The target is a DUF2508 family protein from Oceanobacillus profundus.

Target sequence: MDFLDEDLPKAEKESKDFSNSMFMATYHGYQKDYYQIANYLESAAKSARRLAEMQKQKKLYDQARNLLYLIEQEEIRRFYP

Starting minibinder sequence: MRELRRRANRELEALLDAARGYIDYEVVVALAELGKKFAREGIEEGARRVIREVRRIEREVASR

A model of the two together, with the target as the first chain:
């Protein structure tokens, strides 16, 4: 998963909102309605930014676990030469 | 220094390969913001291209 378990419901909602915004931007693209295209791309960017923030938290969590693993391996190496 | 960065890039690339279908939403944000700017300035080809690329990324994830 790309998200923390606690964020999964919100990530699902934001993903659906993102997809809906992109569909609307595509739809108005066929009509060359650039005002509405910009409006829906702005909405898509907001949803994507919220997803990016949740994704960043997942990455930071994984990085912290990887760092703890490396520290633990270094202590094992020193303790058992 | 260059060797250290090359090693970090290889590890990052391996993680991304293992997580195929993984979207980098910071890139998606940047693309959507650029497309919005093109649309507001009336640059049809730019706006259309951004929409196409974002839709391609979306399909790539959905094909997971």
């Amino acid at each position: 998963m790309d998200f923390l378990d606690e964020d999964l419901p919100k990530a699902e909602k934001e993903s659906k909102d993102f997809s809906n915004s992109m569909f609307m931007a595509t739809y108005h693209g066929y009509q060359k309605d650039y005002y509405q295209i910009a409006n829906y791309l702005e909405s898509a960017a907001k949803s994507a930014r919220r997803l990016a923030e949740m994704q960043k938290q997942k990455k930071l969590y994984d990085q912290a676990r990887n760092l703890l693993y490396l520290i633990e391996q270094e202590e094992i190496r020193r303790f058992y030469p | 220094m260059r060797e250290l960065r090359r090693r970090a890039n290889r590890e990052l690339e391996a993680l991304l390969d293992a997580a195929r279908g993984y979207i980098d939403y910071e890139v998606v944000v940047a693309l959507a913001e650029l497309g919005k700017k093109f649309a507001r300035e009336g640059i049809e080809e730019g706006a259309r291209r951004v929409i196409r690329e974002v839709r391609r990324i979306e399909r790539e994830v959905a094909s997971r």

All structures and binding effects described here are computed, not measured.

## Mutant 1

The starting binder is the first reference for comparison. Estimate whether editing it with Y25F, A32Q, A39L and R40N improves, impairs or maintains binding.

Prediction: Likely impairs, severely. In the reference, binder Y25 lies against target F3, L51, A52 and Q55, and binder R40 forms a salt bridge with target E42. The mutant has no reliable bound structure. Losing that charge or enlarging two interface alanines could be responsible.

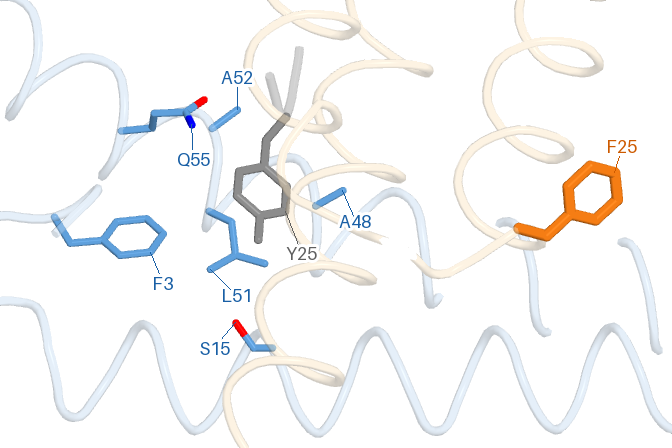
Y25F overlaid on the reference pose, with the old side chain gray, the new one orange, and target residues including F3, L51 and Q55 blue. Dashes in these pictures mark polar contacts in a single prediction; the description keeps to bonds found in a majority of the models.

## Mutant 2

Pick the word for the E26V mutant's predicted binding: stronger or weaker?

Prediction: Much weaker. Binder E26 rests on target A52, and with valine there the binder cannot be placed with confidence. That contact explains little, though valine's branched side chain may suit the binder's second helix less well.

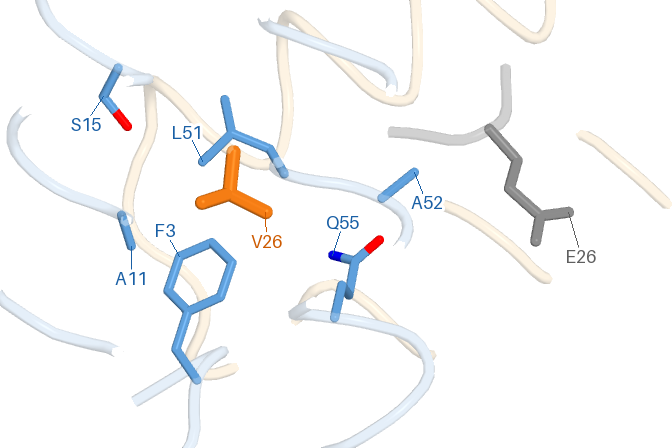
E26V overlaid on the reference pose, near target L51, A52 and Q55.

## Mutant 3

In your opinion, do I23F, E26I, A32P and R40Q push modelled affinity up or down?

Prediction: Far down. How this mutant would sit is uncertain. It gives up the salt bridge to target E42 and puts proline, a helix breaker, where binder A32 meets target A45. Either could hurt, as could replacing binder E26 again.

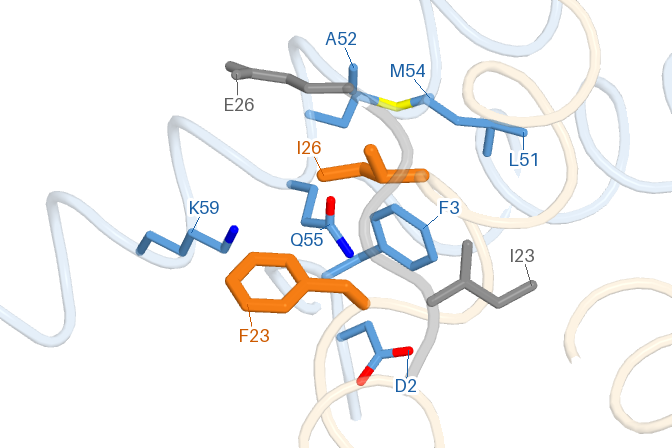
I23F and E26I overlaid on the reference pose, near target A52, Q55 and K59.

## Mutant 4

Up, down or flat: expected binding after D24F, Y25M, E44Y and V54P?

Prediction: Sharply down. Binder E44 pairs with target K32 and hydrogen-bonds to target Y34, while binder V54 touches target F18 and M22. Tyrosine cannot keep the charge pair, and proline may distort the third helix, but no dependable complex emerges to check either idea.

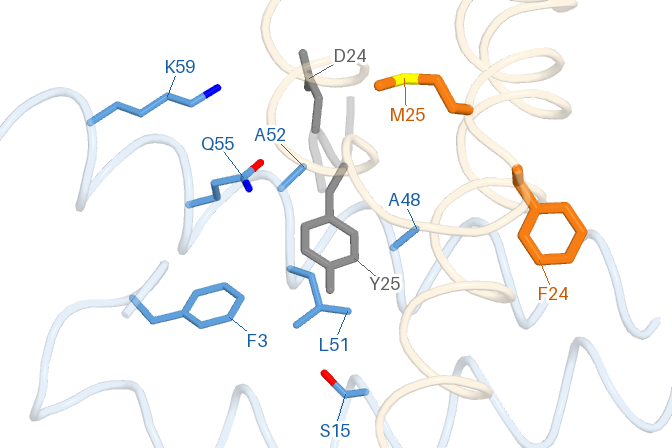
Y25M and D24F overlaid on the reference pose, near target F3, Q55 and K59.

## Mutant 5

Estimate whether the combination I23F, Y25I, E33L and E44R improves, impairs or maintains binding.

Prediction: Likely impairs, greatly. Binder E33 and E44 form salt bridges with target R49 and K32, respectively. Removing one negative charge and reversing the other may explain why the mutant finds no convincing fit.

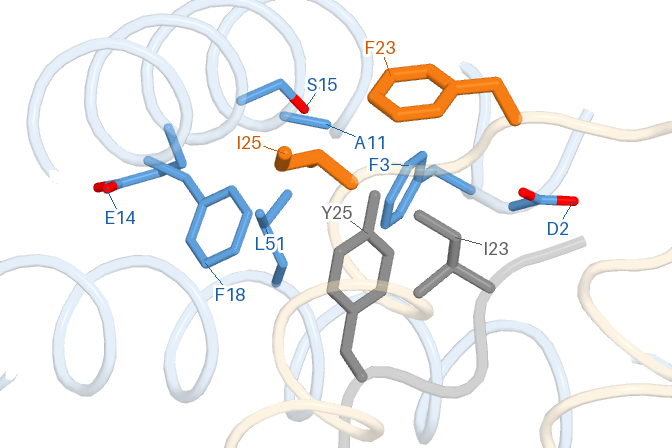
Y25I and I23F overlaid on the reference pose, near target F3, F18 and L51.

## Mutant 6

Which word fits the computed binding of K36A: stronger or weaker?

Prediction: Stronger. The lysine lies along target A38 and E42, whereas alanine touches target L41. Binder E33 also loses contact with target A45. A small, helix-favoring side chain may settle more easily against the nonpolar leucine. K36A is carried forward into the reference.

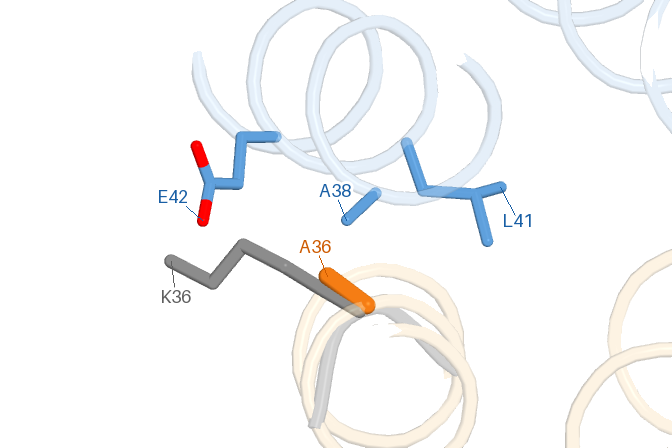
K36A beside target A38, L41 and E42.

## Mutant 7

What is your view: do D24N, V28L, A32W and E58F move predicted affinity up or down?

Prediction: Down, by a lot. Binder E58 hydrogen-bonds to target S19, which a phenylalanine side chain cannot do, and tryptophan adds great bulk opposite target A45. With the mutant's placement unresolved, both remain only possible causes.

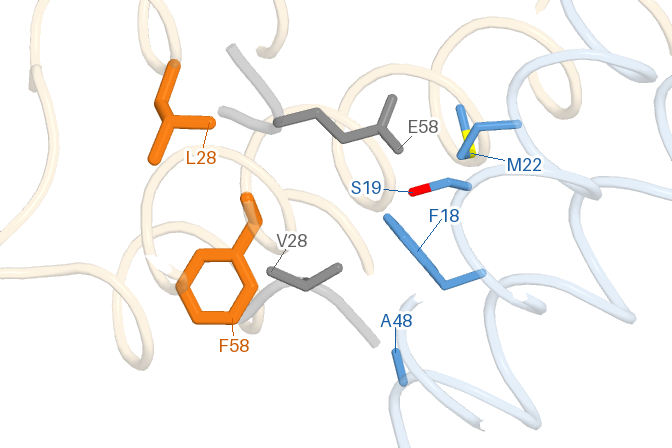
E58F and V28L overlaid on the reference pose, near target F18, S19, M22 and A48.

## Mutant 8

Up, down or flat: modelled binding after I23S, V29A, K37R and V54I?

Prediction: Up, by a wide margin. Binder S23 hydrogen-bonds to target Q55, replacing a backbone bond. Binder A29 still touches target A48 and R49, binder I54 still touches target F18 and M22, and binder position 37 makes no lasting contact either way.

Elsewhere, binder A32, E33 and R55 gain contacts with target A44, A45 and the M22 backbone, respectively, while some others lapse. Less bulk at position 29 and more at 54 may seat the helices better, though no edit can take sole credit. All four join the reference.

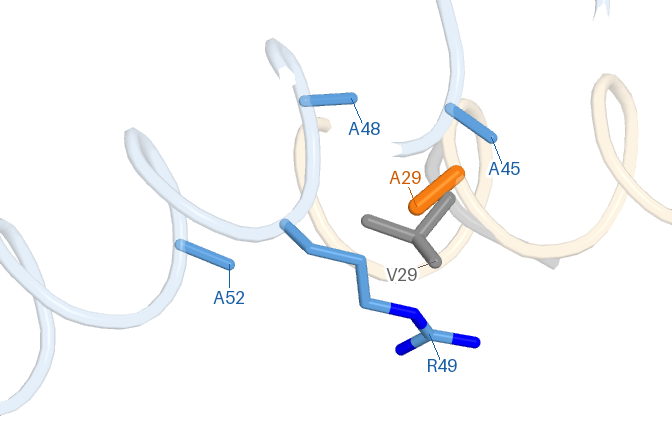
V29A beside target A45, A48, R49 and A52.

## Mutant 9

Estimate whether Y25F, A32L, A36S and I54L together improve, impair or maintain binding.

Prediction: They likely impair it, badly. Binder L32 now reaches target F18 and M22, and binder S36 hydrogen-bonds to the backbone of target A38. However, binder L54 leaves target F18 and only grazes M22, and binder S23 loses its bond to target Q55. New contacts apparently need not mean a better fit.

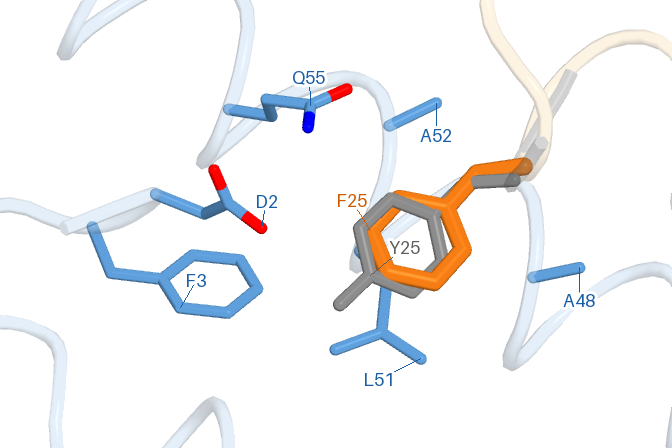
Y25F beside target F3, L51, A52 and Q55.

## Mutant 10

Choose a word for expected binding with Y25F, A30K, A32I and E33D: stronger or weaker?

Prediction: Far weaker. Binder A32 fits against target A44 and A45, where isoleucine may be too large. Aspartate may also be too short to keep binder E33's salt bridge to target R49. The mutant's structure is too uncertain to tell.

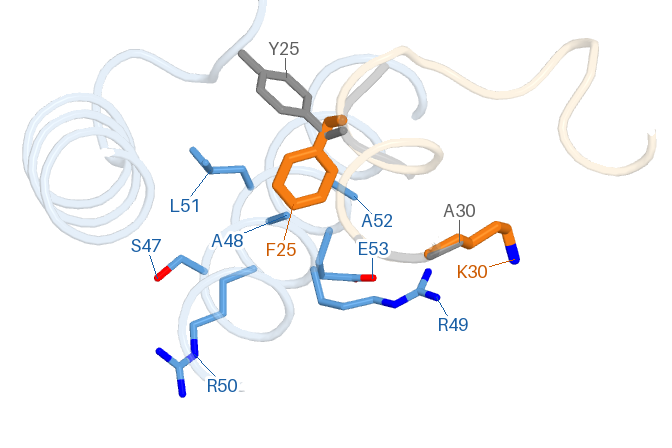
Y25F and A30K overlaid on the reference pose, near target A48, R49 and A52.

## Mutant 11

Would you say V28T, A29R, E44D and I51E push computed affinity up or down?

Prediction: Steeply down. Binder I51 nestles among target M22, A25 and L41, a nonpolar patch where burying glutamate should be costly. Arginine at binder position 29 could also repel target R49. No trustworthy arrangement of the complex results.

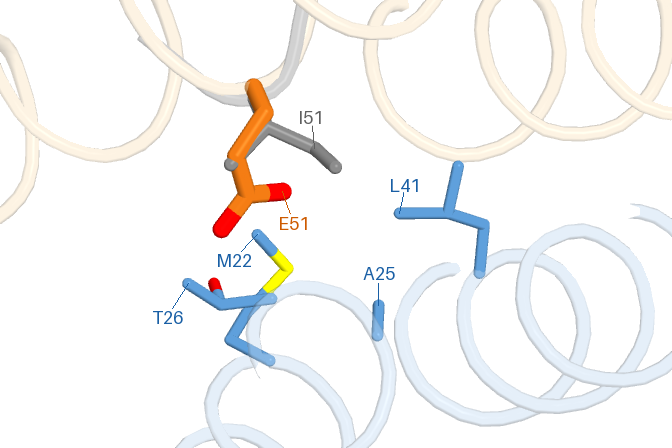
I51E overlaid on the reference pose, near target M22, A25, T26 and L41.

## Mutant 12

Up, down or flat: predicted binding after A32F?

Prediction: Far down. This edit alone leaves the binder without a well-defined placement. Alanine's methyl group meets target A44 and A45, suggesting that the helices pass too closely to admit a ring. That agrees with every earlier mutant that replaces binder A32.

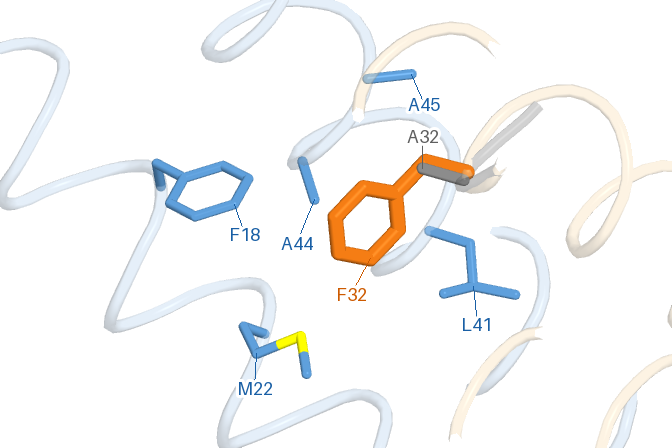
A32F with target F18, M22, L41, A44 and A45.

## Mutant 13

Estimate whether E26R improves, impairs or maintains binding.

Prediction: Likely impairs, heavily. Binder E26 only brushes target R49 and A52, and the mutant gives no credible complex, so contacts do not explain the loss. Since valine also fares poorly, the negative charge may matter near target R49.

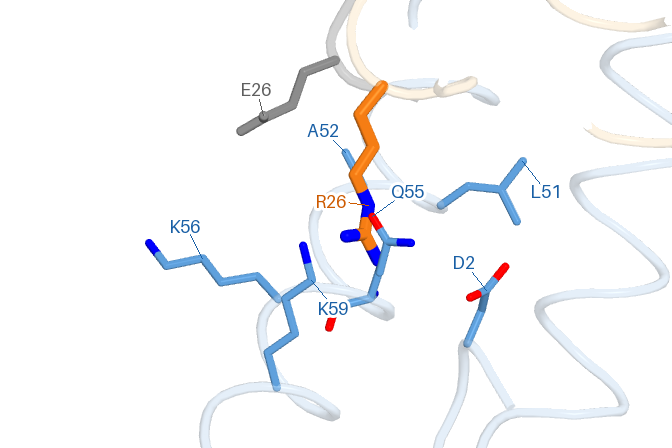
E26R overlaid on the reference pose, near target A52, Q55, K56 and K59.

## Mutant 14

Pick the word for the I54L mutant's modelled binding: stronger or weaker?

Prediction: Weaker. Isoleucine touches both target F18 and M22, while leucine keeps only M22. Among other shifts, binder R55 loses its hydrogen bond to the target M22 backbone. The two side chains are equal in size, so their branching probably makes the difference.

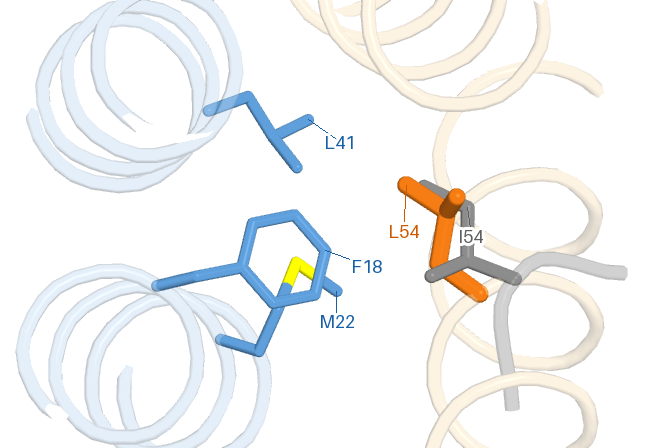
I54L beside target F18, M22 and L41.

## Mutant 15

In your judgment, do Y25D, A30P, E33N and R55H send expected affinity up or down?

Prediction: Down, drastically. Aspartate puts a charge where binder Y25 covers the nonpolar target F3 and L51, proline interrupts a helix, and asparagine cannot form a salt bridge with target R49. Any of these might account for the lack of a clear binding mode.

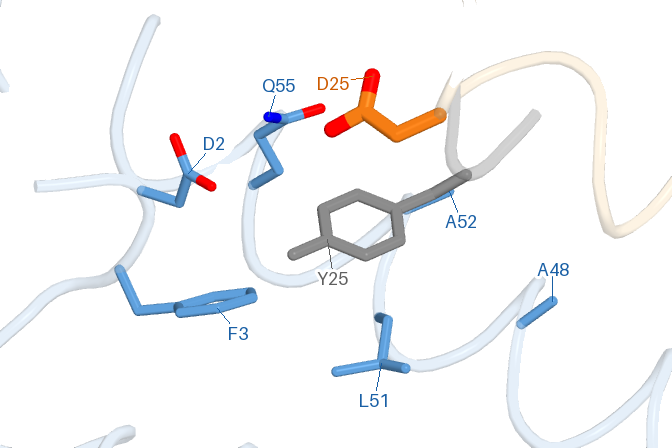
Y25D overlaid on the reference pose, near target D2, F3, L51 and Q55.

## Mutant 16

Up, down or flat: computed binding after G35V?

Prediction: Sharply down. Binder G35 hardly reaches target L41, which might suggest a gap to fill, yet the valine mutant cannot be reliably positioned. There may be no room for its side chain, either against the target or within the binder's own fold.

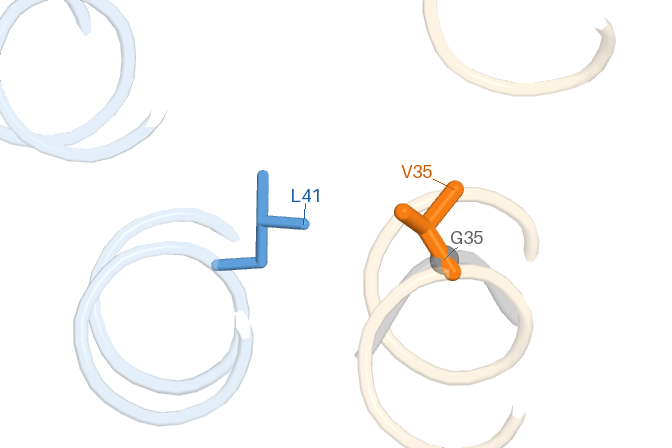
G35V with target L41.

## Mutant 17

Estimate whether the set V27A, G42E, G46P and R48L improves, impairs or maintains binding.

Prediction: Likely improves. None of the four original residues has a lasting target contact. Now binder E42, in a loop, rests against target Y34, and binder L48 covers target G29, whose lack of a side chain leaves room for a nonpolar partner.

Binder A27 and P46 stay off the target. The wider interface may explain the gain, although the edits are not tested separately. All four enter the reference.

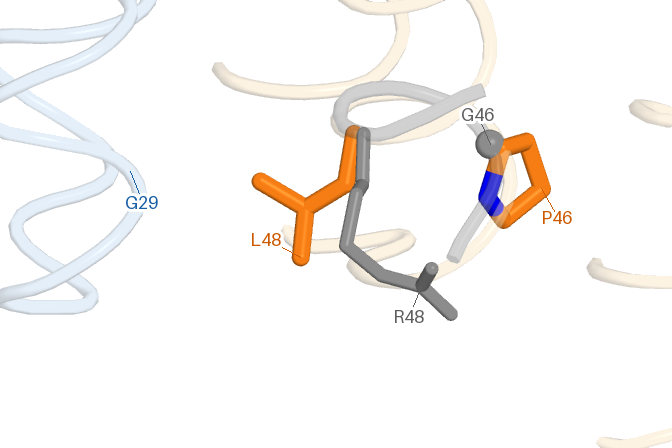
R48L and G46P with target G29.

## Mutant 18

Which word suits the predicted binding of Y25L: stronger or weaker?

Prediction: Neither; about equal. Leucine keeps the contacts with target L51, A52 and Q55, but loses target F3 and tyrosine's hydrogen bond to target D2. Nonpolar packing seems to suffice here without a ring. The reference keeps Y25.

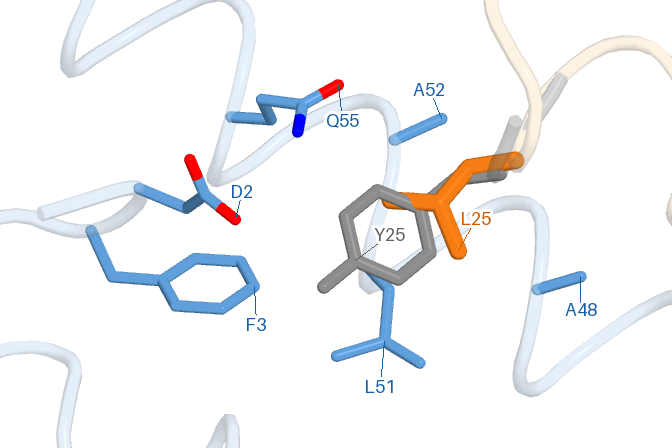
Y25L with target D2, F3, L51, A52 and Q55.

## What the target asks of a binder

The best design is mutant 17, predicted to bind far better than the start and modelled with a confident interface. It carries I23S, V27A, V29A, K36A, K37R, G42E, G46P, R48L and V54I.

Final sequence: MRELRRRANRELEALLDAARGYSDYEAVAALAELGARFAREEIEEPALRVIREIRRIEREVASR

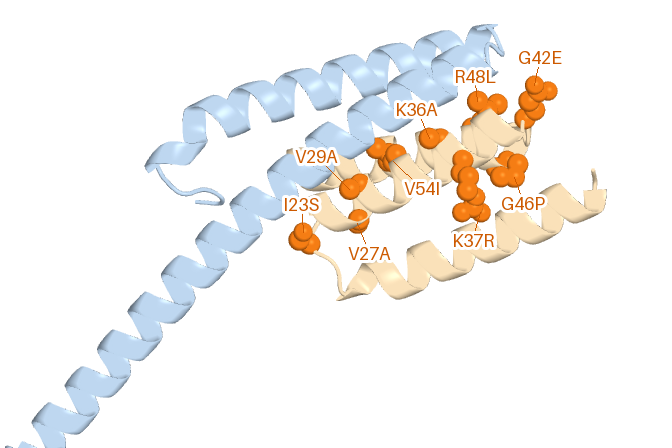
The final complex, with the target pale blue, the binder pale orange, and side chains that differ from the start as orange spheres.

The predictions favor small side chains where the binder's second helix runs along target A38, L41, A44, A45 and A48. Single edits support binder A32, G35 and A36, while A29 is supported only as part of a group.

Around that strip, they favor larger nonpolar residues: binder I51 against target A25, T26 and L41, and isoleucine over leucine at binder position 54, against target F18 and M22. Either tyrosine or leucine serves at binder position 25, facing target L51 and A52. Binder L48 and E42 may usefully extend the interface to target G29 and Y34.

The favored design also keeps its polar partners: binder E33, R40 and E44 pair with target R49, E42 and K32, respectively, and binder S23 hydrogen-bonds to target Q55, though none is tested alone.

The predictions argue against adding bulk at binder positions 32 and 35, and against replacing binder E26 despite its slight contact. Less directly, they discourage charges on the nonpolar patches, broken salt bridges and prolines in the middle of a helix. Binder P46, near the start of its helix, is tolerated.